# A nanobody against a HicA family toxin

The target was a type II toxin-antitoxin system HicA family toxin from unclassified Planctomycetota.

Target sequence: MAERVPFGLVLELLESHGWRLQRIVQPYRIFTKGRELPILIPVEDKMVSTVYVDKIERILRTEGESE

Starting nanobody, numbered sequentially: QVQLQESGGGLVQAGGSLRLSCAASGGTLSDYVMAWFRQAPGKAREFAAGIWWDVGVTDYEDSVKGRFTISRDNAKNTMYLQMNSLKPEDTAVYYCAAEDPGDHDVIILTSSLAYWGKGTQVTVSS

The two are predicted to dock like this:
């Protein structure tokens, strides 16, 4: 069974770091923050695979270390 | 080792059109993420348009959406940015950029664009 988390939790995580859900292009939710390259997150059945959650966390950690 | 070179910039009156080119050499254009960024005088460089080739998605910064279109010609190893209905606010240096294919992951969380062109100036007069 693939490990997945509810999209609502991913949304809260991204919003807490200043990312905003800008657009939906199924199956992707497109998040933007300022002038950065957008983040595309595939959502299926209102769930997000933990593979993508792990990558999102890496991006958010890197933001805290540089820029 | 891929090198990117932009061309097609110049001076144009408001309402006009330009097509920018981003030609690749020393390798092929990335099959993953490529993007156009722009930097207006005295401002930070900002995302303008992007294409996520492997997932078939394009996205545009809000102020250019509907006016700019990103495309690609693999036979010429070139990515394009078609800019219509240009406004003075579009005045900037435009850069093309690409993800390193070796950094590509199964998805799309593109944390680095490794290759950047030197930029091409676009000046839109009123």
């Amino acid at each position: 069974m693939a490990e997945r988390v509810p999209f609502g939790l991913v949304l809260e995580l991204l919003e807490s770091h200043g990312w905003r859900l800008q657009r939906i292009v199924q199956p992707y939710r497109i998040f933007t923050k300022g002038r950065e390259l957008p983040i595309l997150i595939p959502v299926e059945d209102k769930m997000v695979s933990t593979v993508y959650v792990d990558k999102i966390e890496r991006i958010l950690r890197t933001e805290g270390e540089s820029e | 080792q891929v090198q990117l070179q932009e061309s097609g910039g110049g001076l144009v009156q408001a309402g006009g059109s330009l097509r920018l080119s981003c030609a690749a050499s020393g390798g092929t254009l990335s099959d993953y993420v490529m993007a156009w960024f722009r930097q207006a005088p005295g401002k930070a460089r900002e995302f303008a348009a992007g294409i996520w080739w492997d997932v078939g998605v394009t996205d545009y910064e809000d102020s250019v959406k509907g006016r700019f279109t990103i495309s690609r010609d693999n036979a010429k190893n070139t990515m394009y940015l078609q800019m219509n209905s240009l406004k003075p606010e579009d005045t900037a240096v435009y850069y093309c950029a690409a993800e390193d294919p070796g950094d590509h992951d199964v998805i799309i969380l593109t944390s680095s664009l490794a290759y950047w062109g030197k930029g091409t100036q676009v000046t839109v007069s009123s």

All structures and changes in binding were computed, not measured.

## CDR2 and the target's strands

The first mutant combined V55->T in CDR2 with L109->Q in CDR3. Binder V55 had rested against target Y28, and L109 against target I39 and I59. The predicted verdict on binding was strongly unfavorable, and the starting design remained the incumbent, the best design so far. No reliable pose emerged. Both mutations put polar groups into nonpolar contacts, so either could have been responsible.

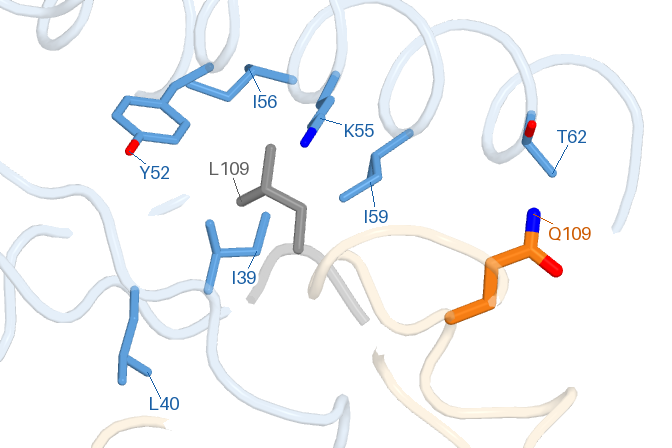
L109->Q overlaid on the earlier pose near target I39 and I59, with the old side chain gray, the new one orange and target residues blue. In every panel, a dashed line is a polar contact in that particular model; the text goes by what most predictions agree on, which may be fewer bonds.

The next mutation, W52->Y, replaced a CDR2 tryptophan that lay against target L37, P38 and L40. The mutant was predicted to hold the target far more loosely than the incumbent did, and was dropped. Its placement was uncertain, but tyrosine's smaller, hydroxyl-bearing ring probably could not cover this hydrophobic patch as the indole had.

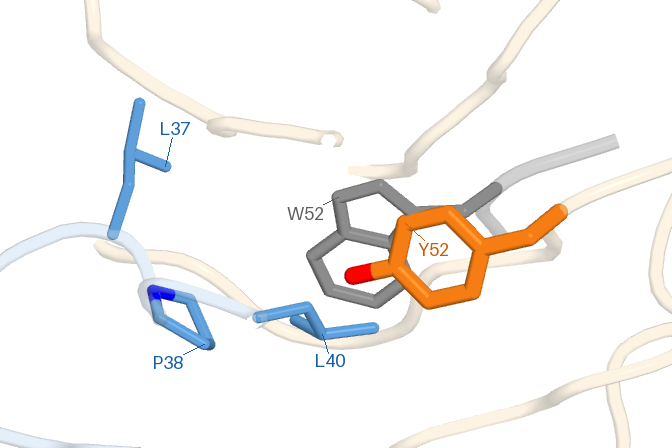
W52->Y beside target L37, P38 and L40.

W52->M changed the same tryptophan, together with D105->E in CDR3, where the aspartate had formed a salt bridge with target K55. The pair made predicted binding much worse and was discarded. No convincing complex was found. Glutamate kept the charge while methionine gave up the broad ring, making position 52 the likelier, though unproven, cause.

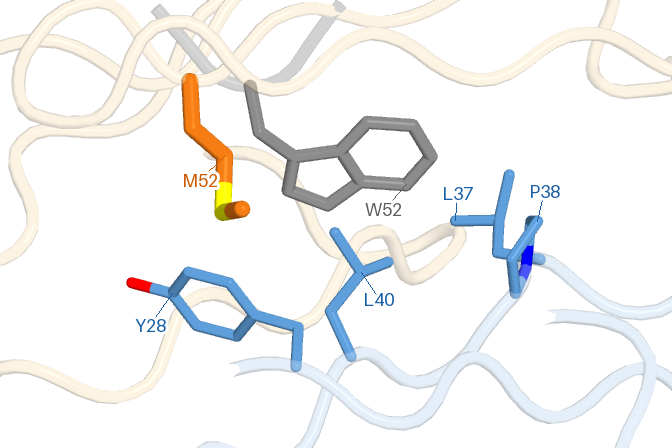
W52->M near target Y28, L37, P38 and L40.

## Hydrophobic side chains of CDR3

L109->I and L113->N altered two binder leucines, the first touching target I39 and I59, the second target L37. The computed verdict was heavily against the pair, and the incumbent stayed. The binder had no dependable pose. Isoleucine branches closer to the backbone and asparagine is polar, but their effects could not be separated.

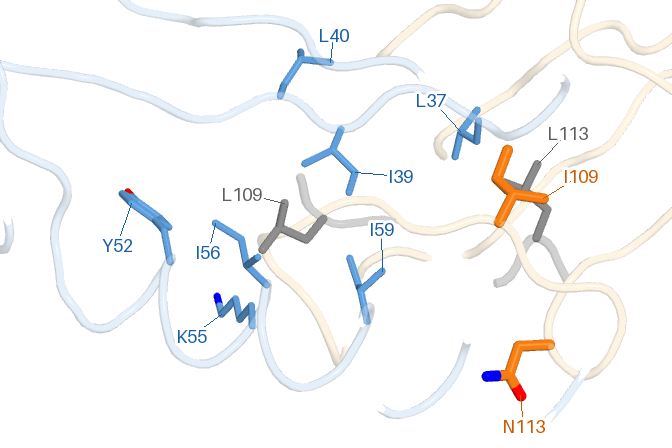
L109->I and L113->N overlaid on the earlier pose, near target L37, I39 and I59.

Another mutant joined I107->L to L113->K. Binder I107 had contacted target P42 and Y52, while L113 met target L37. The modelled grip was far looser than the incumbent's, and neither mutation was kept. Without a trustworthy pose, a charge beside L37 was a plausible explanation, although the reshaping at 107 might also have mattered.

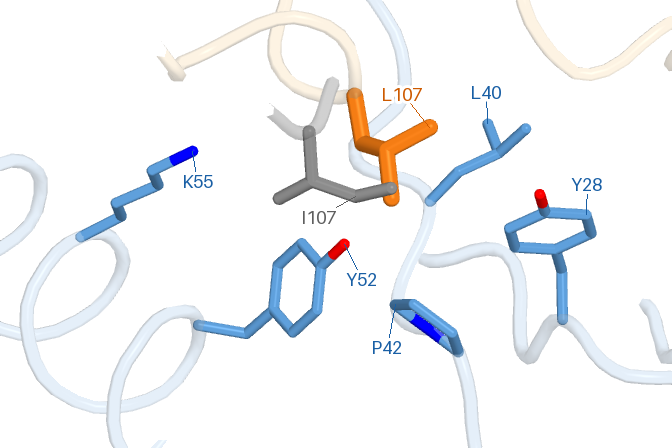
I107->L near target L40, P42 and Y52.

L113->N was then paired with D54->K, a charge reversal at a CDR2 residue that had no consistent target contact. Together they made the binder much worse in prediction, with no settled pose, and were rejected. Every polar replacement of L113 had now fared badly, suggesting a need for nonpolar contact with target L37, but each had come with another mutation.

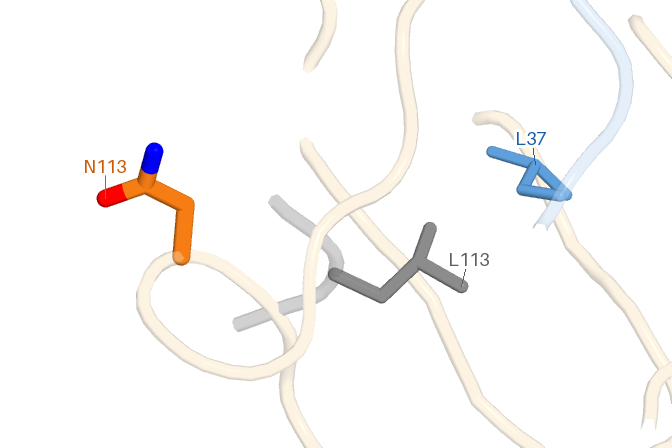
L113->N overlaid on the earlier pose beside target L37.

## Around target R23 and I59

D59->Y and V106->P came together. Binder D59 had formed a salt bridge with target R23 and touched I30, whereas V106 only grazed target K55. The predicted verdict was favorable, and this mutant became the incumbent.

The new Y59 lay against target R23, I30, T32 and P38, while P106 made no lasting contact. Elsewhere, binder A44 reached target R35 as binder E46 lost its salt bridge to it, and binder L109 and T110 met target L40 and I59, respectively. Broad aromatic packing may have outweighed the lost charge pairs, though proline could also have helped by stiffening CDR3.

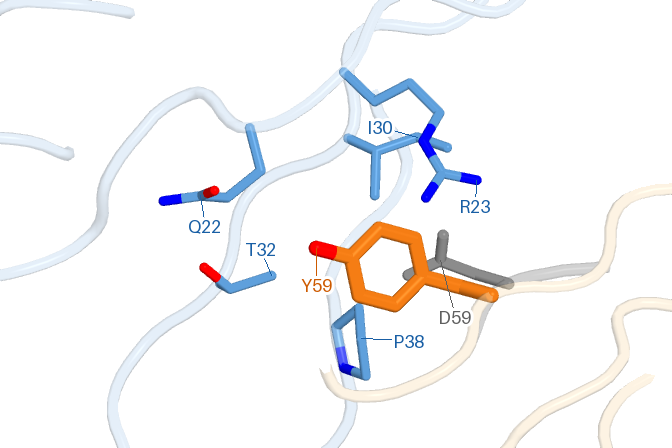
D59->Y among target R23, I30, T32 and P38.

L109->T shortened the binder residue that now rested on target L40. The mutant was predicted to hold on far more tightly than the incumbent, and replaced it.

T109 touched target I59. Binder P106 gained contact with target Y52, and I107 with target I39 and I56, while binder I108 left target K55 and T110 left I59. The smaller side chain probably let CDR3 settle differently against the helix. A need for compactness would also fit the earlier results with the larger glutamine and isoleucine, although neither was tested alone.

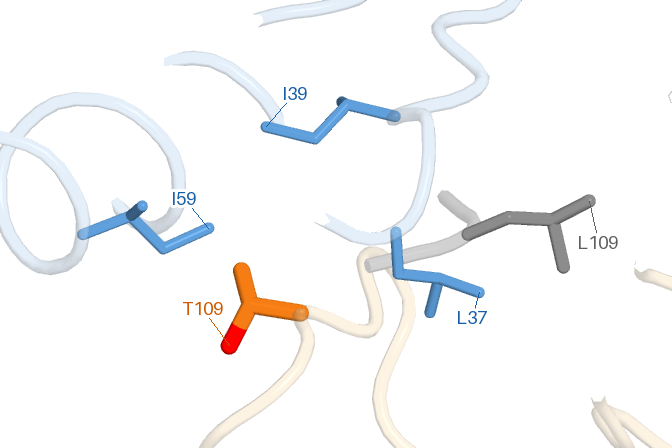
L109->T near target L37, I39 and I59, with the old binder overlaid on the new pose.

I107->E placed a charge where the binder's isoleucine contacted target I39, Y52, K55, I56 and I59. It made expected binding much worse and was not retained. Glutamate kept only the contact with Y52 and formed no salt bridge with K55. Binder P106 also lost target Y52, and binder F37 and I108 lost target L37. This largely hydrophobic surface apparently offered too little to repay stripping water from a carboxylate.

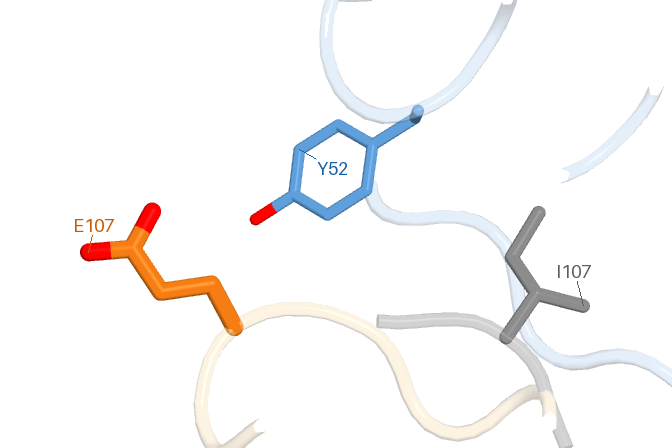
I107->E beside target Y52, with the old binder overlaid on the new pose.

## The patch around target L40

W52->V and V57->W exchanged large and small side chains within CDR2. Binder W52 had covered target L37, P38 and L40, and V57 had touched L40. The computed verdict was sharply unfavorable, leaving the incumbent in place. No credible pose resulted. A tryptophan at 57 seemingly could not stand in for the one at 52, and may itself have crowded the interface.

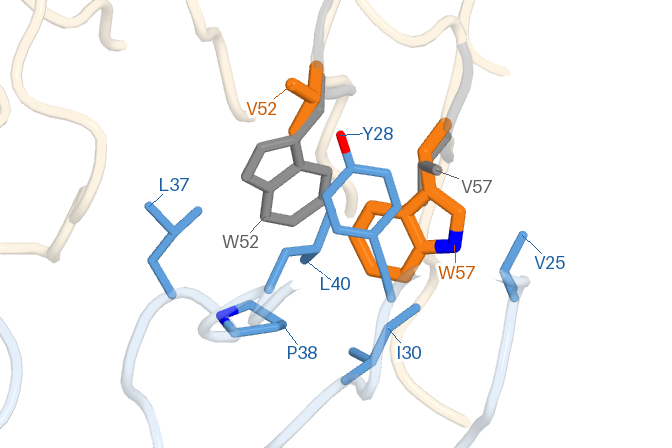
W52->V and V57->W overlaid on the earlier pose, near target Y28, L37, P38 and L40.

W52->L changed only the tryptophan over target L37, P38 and L40. The predicted hold was far weaker than the incumbent's, and the mutant was set aside. Although its pose was unresolved, the result suggested that hydrophobicity alone was insufficient without the indole's size and flat shape.

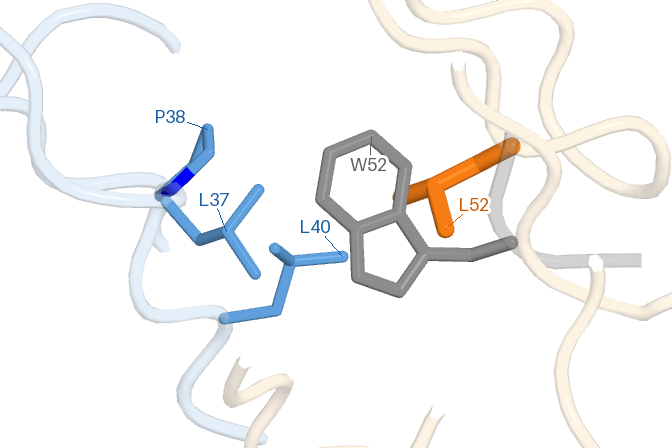
W52->L beside target L37, P38 and L40.

## CDR3 between the target's helix and loop

T58->S accompanied I107->P. Binder T58 had only brushed target R23, while I107 sat against target I39, Y52, K55, I56 and I59. The pair improved predicted binding, and both mutations passed into the new incumbent.

S58 remained marginal to R23. P107 gave up I56 but reached target I41 and kept the other partners, and binder T109 gained target I39. Proline may have fixed the loop in a suitable shape while remaining nonpolar, though a contribution from serine could not be excluded.

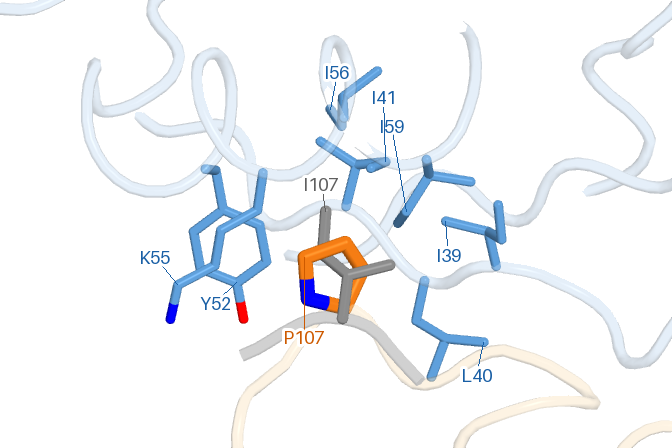
I107->P among target I39, I41, Y52, K55, I56 and I59.

P107->I restored the isoleucine, alongside T110->A. Binder P107 had touched target I39, I41, Y52, K55 and I59, and T110 had hydrogen-bonded to target E36 and the backbone of L37. The modelled verdict was strongly negative, so the incumbent stood.

I107 retained only I39 and Y52, and A110 scarcely reached L37. Binder V33 lost target L37, and T109 lost target I39. Because isoleucine had served at 107 in earlier incumbents, the missing hydrogen bonds probably explained part of so large a decline.

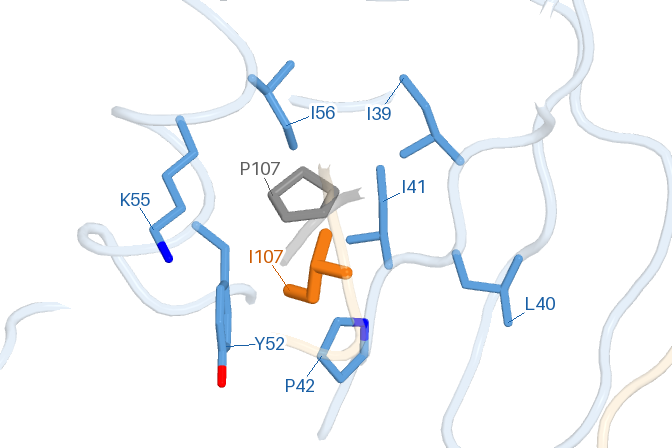
P107->I near target I39, I41, Y52 and K55.

T110->R replaced the same hydrogen-bonding threonine on its own. The mutant was predicted to grip much more loosely than the incumbent and was abandoned. Arginine formed a salt bridge with target E36, but the bond to the L37 backbone disappeared. Binder P107 lost target I39 and K55, and T109 also lost I39. As with alanine, the loop seemed to miss a short hydroxyl anchor, which a long charged side chain could not supply.

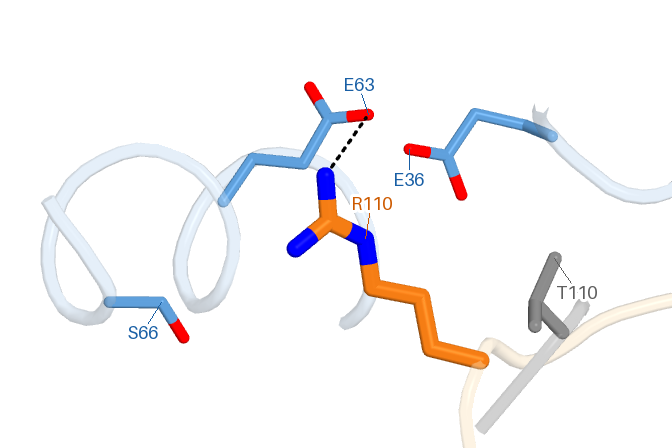
T110->R near target E36, E63 and S66, with the old binder overlaid on the new pose.

## Around target L37 and Y28

A35->L in CDR1 was combined with W52->F. Binder A35 had made only glancing contact with target L37, while W52 spanned L37, P38 and L40. These mutations greatly worsened computed binding and were not carried forward. The complex had no well-defined pose. Phenylalanine's smaller ring fitted the pattern at position 52, but leucine might also have crowded the site.

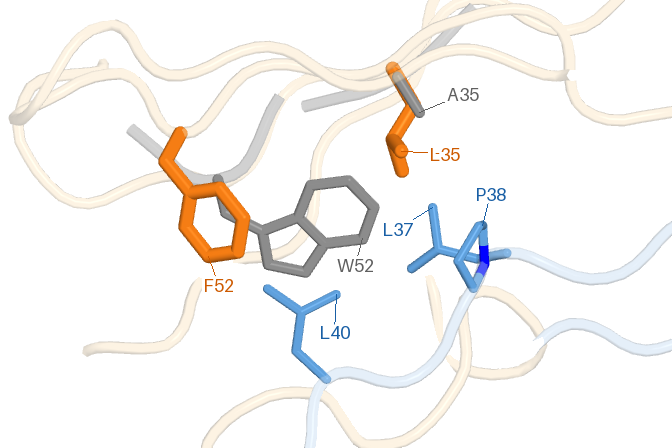
A35->L and W52->F overlaid on the earlier pose, near target L37, P38 and L40.

V55->S changed the binder valine resting on target Y28. The predicted verdict was strongly unfavorable, and the incumbent was kept. No reliable pose was obtained. Serine offers little nonpolar surface to an aromatic ring, and the earlier mutant containing threonine here was consistent with a preference for hydrocarbon.

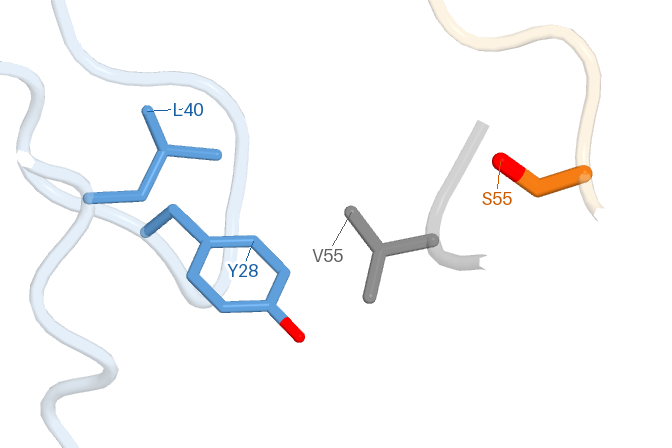
V55->S overlaid on the earlier pose, near target Y28 and L40.

## What the target wants from a binder

The best design carried T58->S, D59->Y, V106->P, I107->P and L109->T. It was predicted to bind far better than the starting nanobody, with a confidently modelled interface.

Final sequence: QVQLQESGGGLVQAGGSLRLSCAASGGTLSDYVMAWFRQAPGKAREFAAGIWWDVGVSYYEDSVKGRFTISRDNAKNTMYLQMNSLKPEDTAVYYCAAEDPGDHDPPITTSSLAYWGKGTQVTVSS

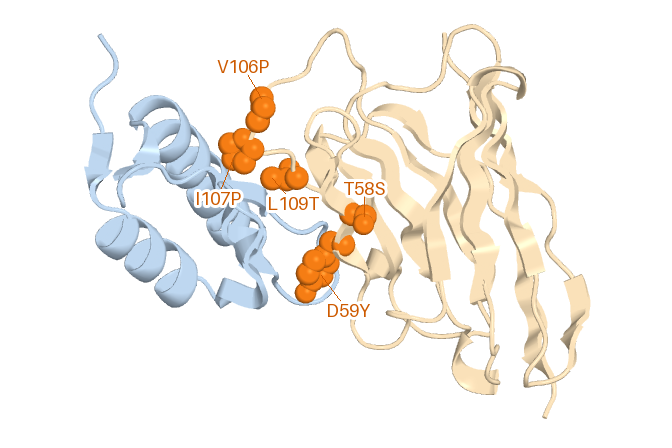
The final complex, with the target pale blue, the binder pale orange and side chains that differ from the start as orange spheres.

The predictions favored nonpolar cover for the target's L37–L40 stretch, notably tryptophan at binder position 52, with valine at 55 against target Y28. Less certainly, they favored leucine at 113 against target L37 and tyrosine at 59 across target R23, I30, T32 and P38. Against target I39 and the helix bearing Y52, K55 and I59, they favored a compact CDR3, with a nonpolar residue at 107, probably best as proline, and a small threonine at 109.

Binder T110 supplied hydrogen bonds to target E36 and the L37 backbone. Binder F47 paired its backbone with that of target R35, and D105 kept its salt bridge to target K55, though neither was tested alone. The predictions argued against shrinking W52, making position 55 polar, putting a negative charge at 107, or trading the hydroxyl at 110 for a long charged side chain, even one that gained a salt bridge.